Biochemist: The target is CbrR from Staphylococcus.

Target sequence: MMMNNQSLIDEIQRVSEEVVELFQKKQRGYTHYELNNQQCVLLSLLIINNSLSPIELADEMKISKSAVSQLLLKLENEGFVIRKKYKNDKRSVTVELDEKGKIYKEEMKEFEKEILKKYYDGFTVTELDNMLELIKKSRDILL

Starting minibinder sequence: PSEKTKREHMRFYLIFNAYGFILPSIVYADKNKDLSEDAAKLSLAMLEAVEKLDSLSLEEAEEVVKKLFFKHRVIFNLWFPN

The predicted pose of the binder on its target:
């Protein structure tokens, strides 16, 4: 008659996956360029850090240096990133956003503004307070 | 929007997403332990940001939220490769 704990967990998981899909669909409405997930990760890391070396990118992305080199070649050729030498040292090469990378950054900032507004418009303060208490309870259970 | 409204938007976003990363960090841990741990760290970072949001200037708060938003995008894109 009533849902057991396993059925409720399954429903939460299914709905959570739907929320992720809707989030990604809404993001696609804000971005000008068709980028795959690894390209988006690389650009997001540059937005967070302003510049990173290829070694730092490989570490953050959890992929090989060879895979990063291939991503950088394509992104550089398409105008999303640019490599810069630091004091003419090969080991001092850094990667920064180029023209299209800066456009992507601005598109994602507009998406951020919309998402922040949607969460504010979609929830009451009481609902947010309840969610905060559930987060704290989850933390306390795991301590 | 006013500074008060911007701060409320940031607070709502941080709380919702701190909550939203709890379940994926638990349910998907067996698929990729490193990404599950990163999601848990992000959730805790978002909760910490909520607690200090009022002590930051607006510009500082916006920078913190921007960095957390893009960390959110990194984890999503690594977690859901398609």
């Amino acid at each position: 008659m009533m849902m057991n704990n396993q059925s409720l967990i399954d429903e939460i998981q299914r709905v959570s996956e739907e929320v992720v899909e809707l989030f990604q669909k809404k993001q696609r409405g804000y971005t000008h360029y068709e980028l795959n997930n690894q390209q988006c990760v690389l650009l997001s890391l540059l937005i967070i850090n302003n510049s990173l070396s290829p070694i730092e990118l490989a570490d953050e992305m959890k992929i090989s240096k060879s895979a990063v080199s291939q991503l950088l070649l394509k992104l550089e050729n398409e105008g999303f990133v640019i490599r810069k030498k630091y004091k003419n040292d090969k080991r001092s090469v850094t990667v920064e956003l180029d023209e299209k990378g800066k456009i992507y950054k601005e598109e994602m900032k507009e998406f951020e503004k919309e998402i922040l507004k949607k969460y504010y418009d979609g929830f009451t303060v009481t609902e947010l307070d309840n969610m905060l208490e559930l987060i704290k309870k989850s933390r306390d259970i795991l301590l | 929007p006013s500074e008060k409204t911007k701060r409320e938007h940031m607070r709502f976003y941080l709380i919702f997403n701190a909550y939203g990363f709890i379940l994926p960090s638990i349910v998907y841990a067996d698929k990729n332990k490193d990404l599950s741990e990163d999601a848990a760290k992000l959730s805790l970072a978002m909760l910490e940001a909520v607690e200090k949001l009022d002590s930051l200037s607006l510009e500082e708060a916006e920078e913190v939220v921007k960095k957390l938003f893009f960390k959110h995008r990194v984890i999503f894109n690594l977690w859901f490769p398609n």

All structures and binding effects here, however plausible, are computed predictions rather than measurements.

In the first trial, could the binder substitutions Y19L and F70Y boost binding?

Structural biologist: No, predicted binding stays level. In helix 1, L19 keeps tyrosine's contacts with target M131 and I135 but drops L134. In helix 3, Y70 lies against target S44, I47, I48 and M108, as phenylalanine does. Both sites seem to tolerate related side chains. The starting design remains the template, the best design so far, on which each trial builds.

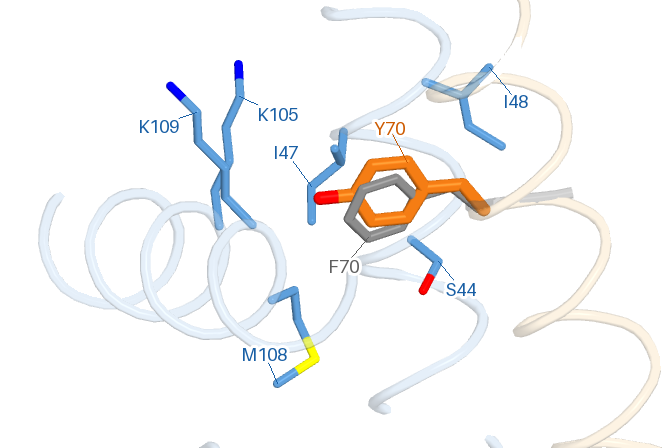
Binder F70Y beside target S44, I47, I48 and M108, with the old side chain gray, the new one orange and target residues blue. These views use one predicted model apiece and draw its polar contacts as dashes; the discussion ignores those that don't recur across predictions.

Biochemist: In the model, do E51V and V65K tighten or loosen the complex?

Structural biologist: They loosen the modelled complex and are dropped. Binder E51, in helix 2, has no consistent target partner, while V65, in helix 3, only grazes target E112 and L116. The variant cannot be placed reliably on the target, so contacts cannot explain the loss.

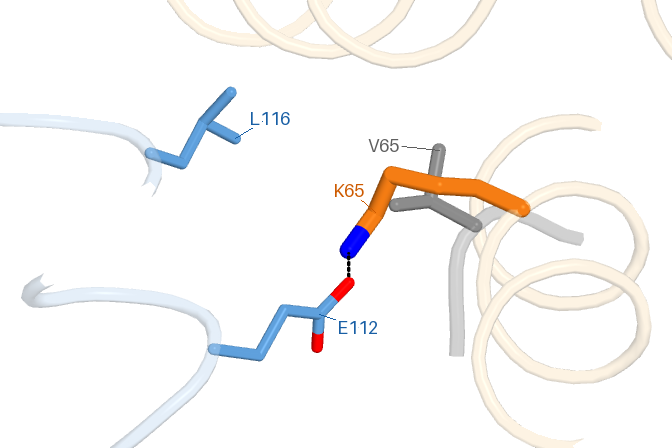
Binder V65K with target E112 and L116.

Biochemist: Does the H9M variant show enhanced affinity over the template?

Structural biologist: Yes, predicted affinity is greatly enhanced. The helix 1 histidine sits against target L116, K117 and Y120. Methionine rests on Y120 alone, and binder T5 now joins it there. A flexible, nonpolar side chain may fit that aromatic surface better than a polar ring that is costly to bury. H9M enters the template.

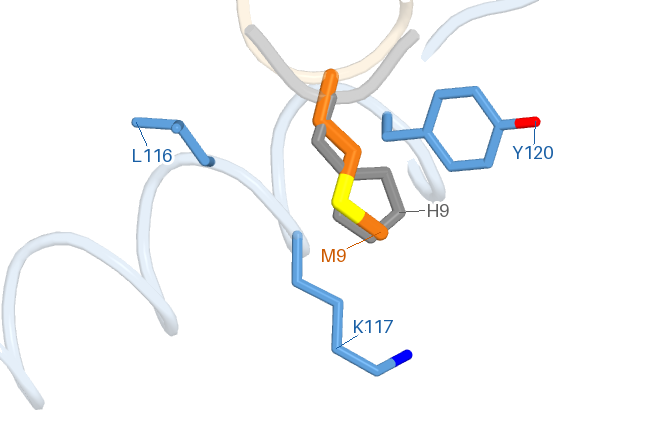
Binder H9M with target L116, K117 and Y120.

Biochemist: Could D34E with N82Q strengthen binding?

Structural biologist: No, binding is expected to stay level, so neither is kept. In helix 2, E34 adds a salt bridge to the existing contact with target K62. At the binder's tail, N82 brushes target Q24, R28 and N37, and Q82 only Q24. The new charge pair may gain little because water competes for both partners.

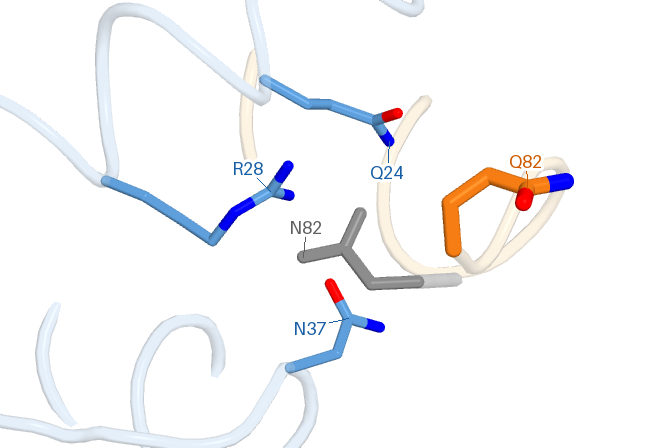
Binder N82Q with target Q24, R28 and N37.

Biochemist: Do Y28V and F76Y make the complex tighter or looser?

Structural biologist: Neither; computed binding is about the same, and the template stands. In helix 1, valine cannot make the hydrogen bond that binder Y28 gives target E17. In helix 3, Y76 keeps target V20 and reaches F23, but lacks the backbone hydrogen bond to Q24. These changes may be minor or may cancel.

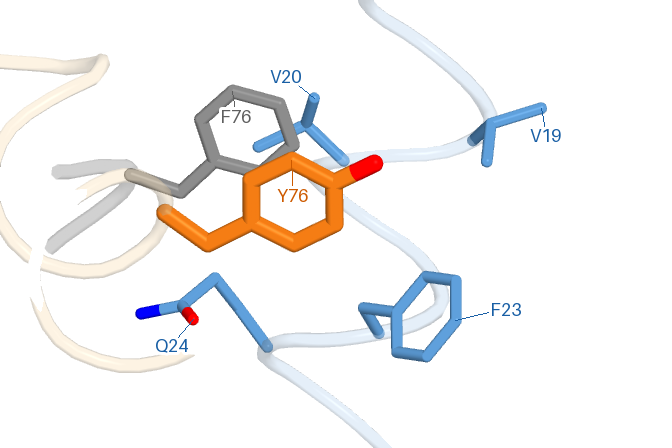
Binder F76Y with target V19, V20, F23 and Q24.

Biochemist: Does the variant with N77Y and F80N have higher affinity than the template?

Structural biologist: No, predicted affinity is sharply diminished, and the pair is discarded. In helix 3, binder N77 makes a backbone hydrogen bond with target N37, whereas Y77 bonds to target Q27 and presses against N37, C40 and V41. In the following loop, F80N trades contacts with target V20 and Q24 for a backbone bond to N37. Lost nonpolar cover on V20 or extra bulk at binder position 77 could be responsible.

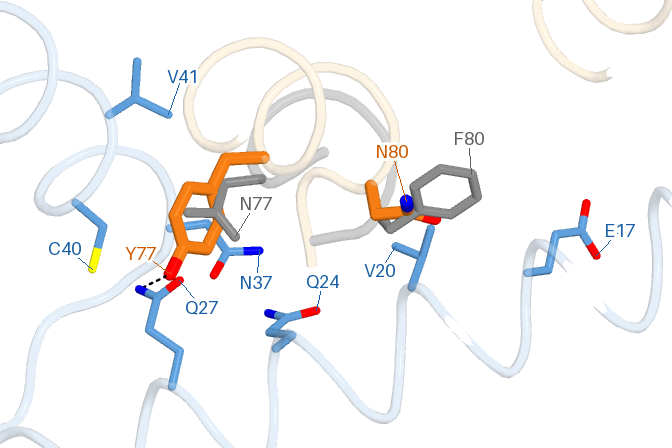
Binder N77Y and F80N with target V20, Q24, Q27, N37, C40 and V41.

Biochemist: Could T5Y and V74Q boost binding?

Structural biologist: No, they are predicted to reduce it greatly, so the template stays. In helix 1, T5 rests on target Y120, which the larger tyrosine only skims. In helix 3, V74 nestles among target V41, S44 and L45, while glutamine retains only L45. A polar amide probably suits that largely nonpolar patch poorly, though either substitution could cause the loss.

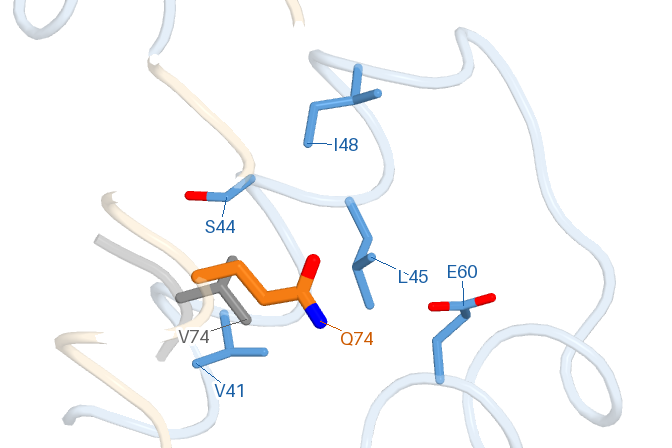
Binder V74Q with target V41, S44, L45, I48 and E60.

Biochemist: In the model, does Y28R tighten or loosen the complex?

Structural biologist: Neither; modelled binding is essentially unchanged, and the template keeps tyrosine. Arginine replaces the hydrogen bond to target E17 with a salt bridge. Since valine is also tolerated in the earlier pair, this helix 1 position seems to depend little on bonding to E17.

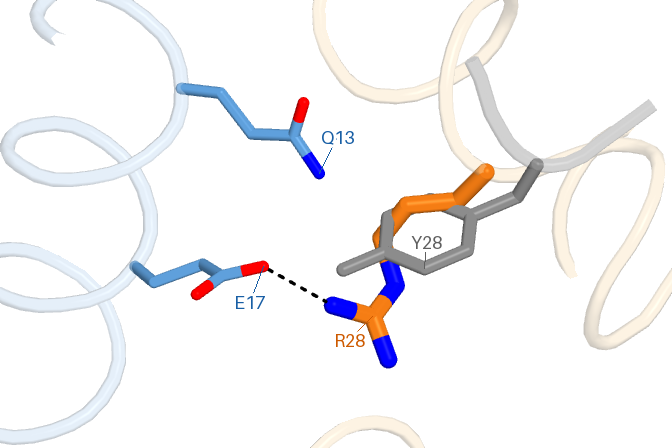
Binder Y28R with target Q13 and E17.

Biochemist: Does combining F12A and R73I enhance affinity?

Structural biologist: Yes, predicted affinity rises by a large margin. In helix 1, F12 contacts target Y119, Y120, F123, T124, V125 and L128, while alanine keeps just Y119 and L128. In helix 3, I73 retains arginine's contacts with target F23 and F111 but loses its hydrogen bond to Q27. Binder R11 also gains a salt bridge to target D129.

Alanine may let its helix settle more comfortably, and isoleucine may spare the cost of burying a charge beside nonpolar residues. The trial cannot separate those effects, and both substitutions join the template.

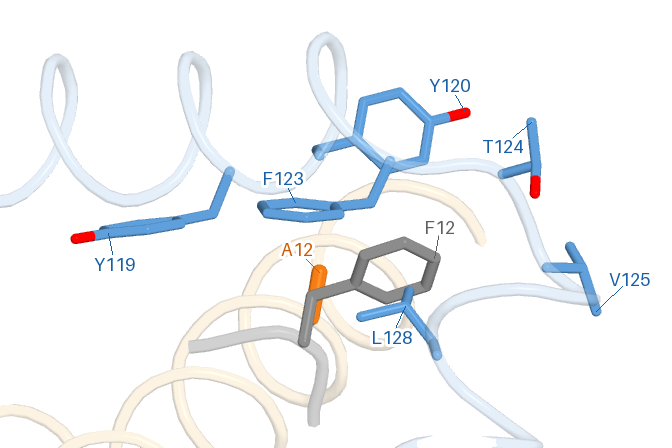
Binder F12A with target Y119, Y120, F123, T124, V125 and L128.

Biochemist: Could D34E paired with N82R improve binding?

Structural biologist: No, computed binding stays level, and neither carries forward. Binder E34 again adds a salt bridge to target K62. Where the terminal asparagine makes only glancing contacts, R82 pairs with target E21 and makes a backbone hydrogen bond with N37. It also approaches the positive target R28, which may offset the attraction.

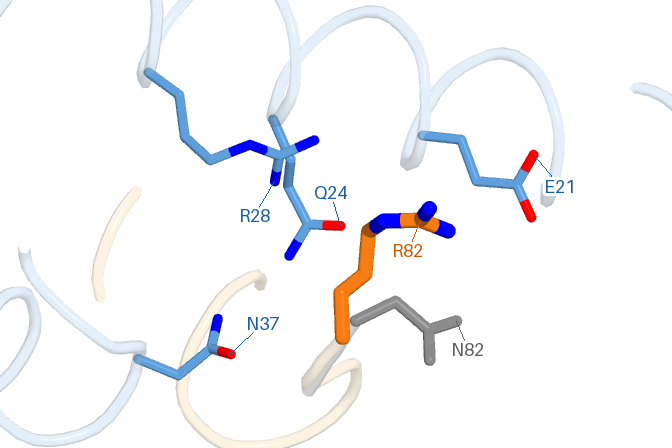
Binder N82R with target E21, Q24, R28 and N37.

Biochemist: Is the complex tighter or looser with K66S?

Structural biologist: Neither; it is predicted to hold about equally well. In helix 3, binder K66 lies near the like charge of target K105. Serine removes that pairing and hydrogen bonds to target K109 and E112. The chemistry looks favorable but brings no clear benefit, so the template is unchanged.

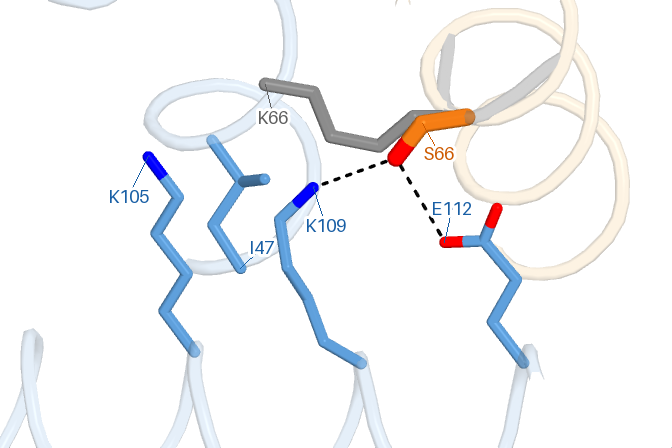
Binder K66S with target I47, K105, K109 and E112.

Biochemist: Does the variant with D34P and F76L show enhanced affinity?

Structural biologist: No, predicted affinity is comparable, and both are set aside. Proline at binder position 34 loses most of the contact with target K62. Binder L76 preserves phenylalanine's packing against target V20 and F23 and the backbone bond to Q24, suggesting that this spot does not require an aromatic ring.

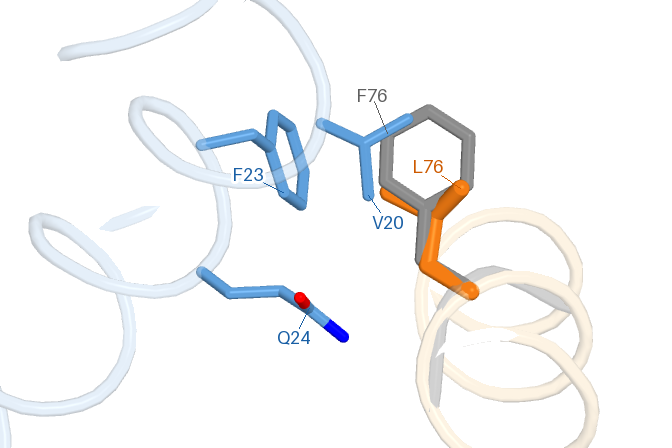
Binder F76L with target V20, F23 and Q24.

Biochemist: Could F16A together with K66S boost binding?

Structural biologist: Yes, predicted binding improves, and both enter the template. In helix 1, A16 keeps phenylalanine's contacts with target Y119 and F123 but releases M131, while neighboring binder N17 gains packing and a hydrogen bond with target Y119. Binder S66 exchanges lysine's closeness to target K105 for a hydrogen bond to E112.

Because K66S alone makes no clear difference on the same template, the gain points to F16A, at least alongside serine. The smaller side chain may let helix 1 sit better against target Y119.

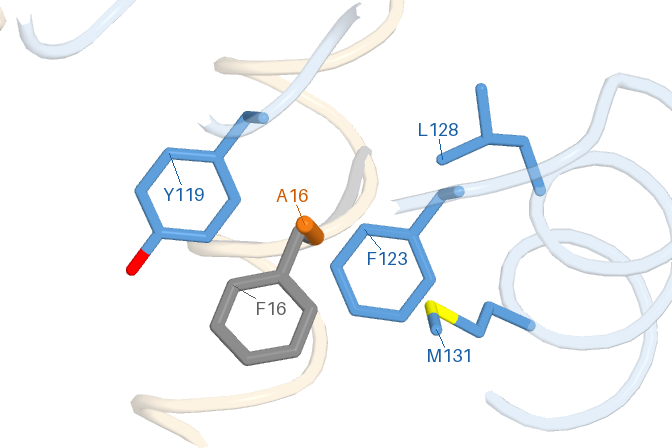
Binder F16A with target Y119, F123, L128 and M131.

Biochemist: Does I22L tighten or loosen the modelled complex?

Structural biologist: Neither; predicted binding is much the same, so isoleucine stays. This helix 1 residue leans on target I135, whereas the differently branched leucine finds no lasting partner. That contact appears to contribute little.

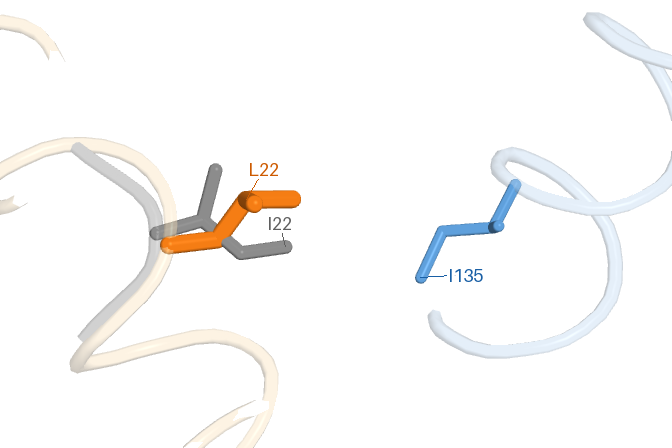
Binder I22L with target I135.

Biochemist: Do S66Y and L78N raise affinity above the template's?

Structural biologist: No, computed affinity is comparable, and neither helix 3 substitution is kept. Binder Y66 replaces serine's bond to target E112 with one to K105, and lies against target I47 and K109. Binder L78 contacts target M61, while N78 merely brushes target V41. Added packing at one site may balance its loss at the other.

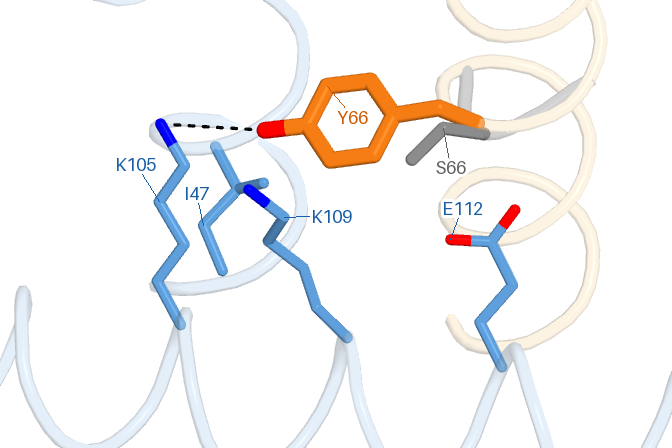
Binder S66Y with target I47, K105, K109 and E112.

Biochemist: Could L23V and K71G strengthen binding?

Structural biologist: No, binding is expected to stay level, leaving the template as it is. In helix 1, valine still reaches target I12, so a shorter nonpolar side chain seems sufficient. In helix 3, glycine gives up most of lysine's contact with target I48, with no evident net cost.

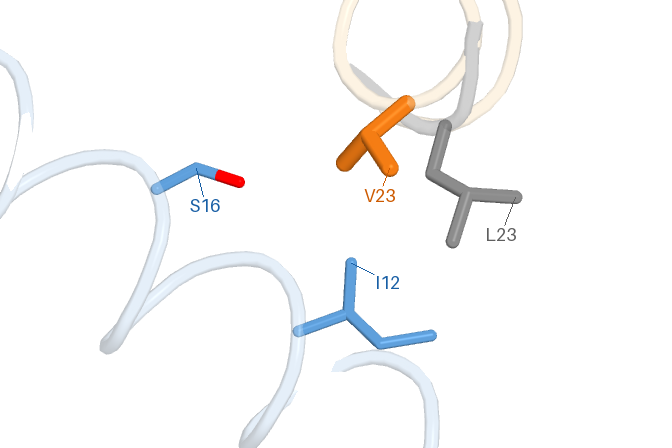
Binder L23V with target I12 and S16.

Biochemist: In the model, do N77Q and W79Y tighten or loosen the complex?

Structural biologist: Neither; modelled binding holds steady, and the pair is not adopted. Binder Q77 keeps asparagine's hydrogen bond to target Q27 and turns its contact with N37 into another, consistent with conserving the amide. Nearby in helix 3, W79 lies against target K62, which the smaller tyrosine scarcely reaches.

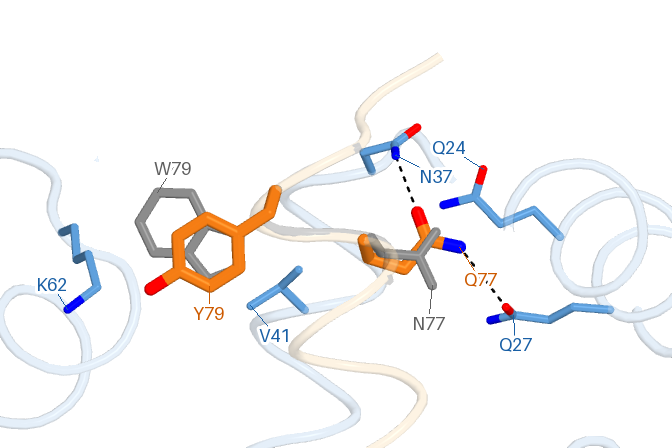
Binder N77Q and W79Y with target Q24, Q27, N37, V41 and K62.

Biochemist: Does the variant with N17D and N77S show enhanced affinity?

Structural biologist: No, predicted affinity is diminished, so both asparagines stay. Binder D17 loses the hydrogen bond and most of the packing with target Y119. Binder S77 loses the bond to target Q27 and meets N37 through a backbone bond instead of packing. Other variants lose the Y119 bond without penalty, so the new charge at 17 or the shorter side chain at 77 may matter more.

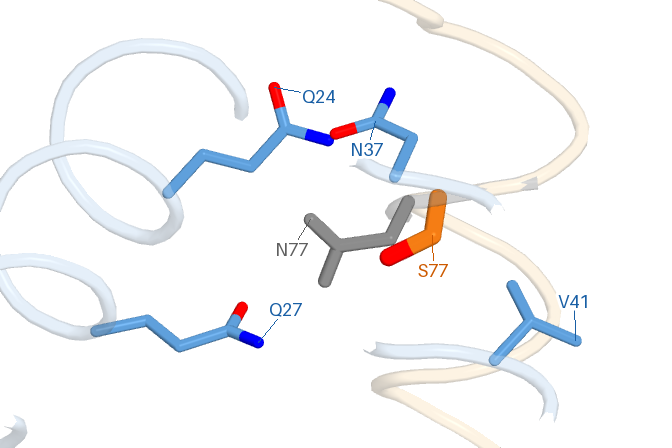
Binder N77S with target Q24, Q27, N37 and V41.

Biochemist: Could I22L combined with W79Y boost binding?

Structural biologist: No, predicted binding stays level, and the template stands. As before, binder L22 loses isoleucine's contact with target I135, and Y79 keeps little of tryptophan's contact with target K62. Both contacts seem dispensable, even together.

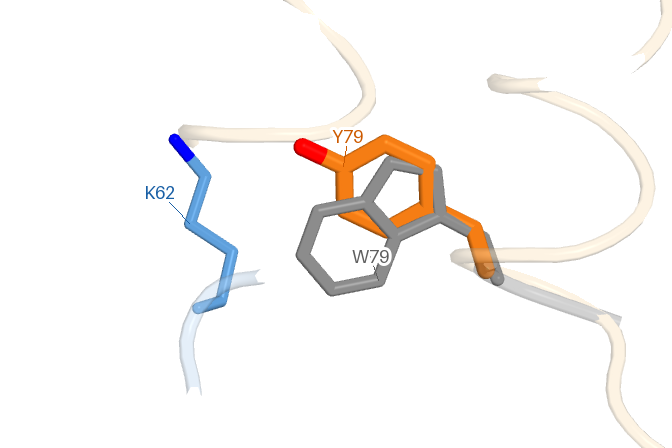
Binder W79Y with target K62.

Biochemist: Which design ranks best overall?

Structural biologist: The one carrying H9M, F12A, F16A, K66S and R73I. It is predicted to bind far better than the starting design, and its interface is modelled with confidence.

Its sequence: PSEKTKREMMRAYLIANAYGFILPSIVYADKNKDLSEDAAKLSLAMLEAVEKLDSLSLEEAEEVVSKLFFKHIVIFNLWFPN

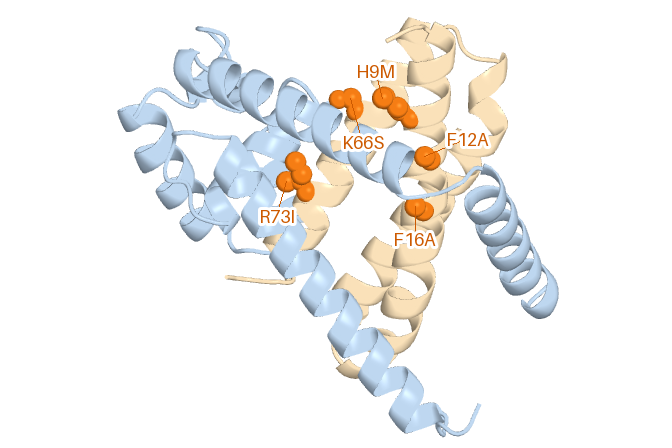
The whole final complex, with the target pale blue, the binder pale orange and side chains that differ from the start as orange spheres.

Biochemist: What does this target want from a binder?

Structural biologist: The predictions favor a well-fitted, largely nonpolar face on helices 1 and 3. Along helix 1, that means methionine at 9 against target Y120, and alanine at 12 and 16 facing target Y119, Y120, F123 and L128. Larger binder residues Y13, I15 and Y19 supply the surrounding packing. On helix 3, the favored design places isoleucine at 73 against target F23 and F111 and valine at 74 against target L45. Bulky hydrophobic residues at binder positions 69, 70 and 76 complete that face, with loop residue F80 covering target V20.

Neutral amides appear to suit binder positions 17 and 77, which hydrogen bond to target Y119 and Q27 respectively. Binder positions 22, 28, 34, 66, 79 and 82 tolerate change, and extra salt bridges from 28, 34 or 82 bring no clear predicted gain.

The predictions argue against histidine at binder position 9 and phenylalanine at 16. With less certainty, since the evidence comes from paired substitutions, they also disfavor F12 with R73, Y5 with Q74, Y77 with N80, D17 with S77, and V51 with K65. Overall, they favor matching a side chain's size and polarity to its site over simply adding contacts.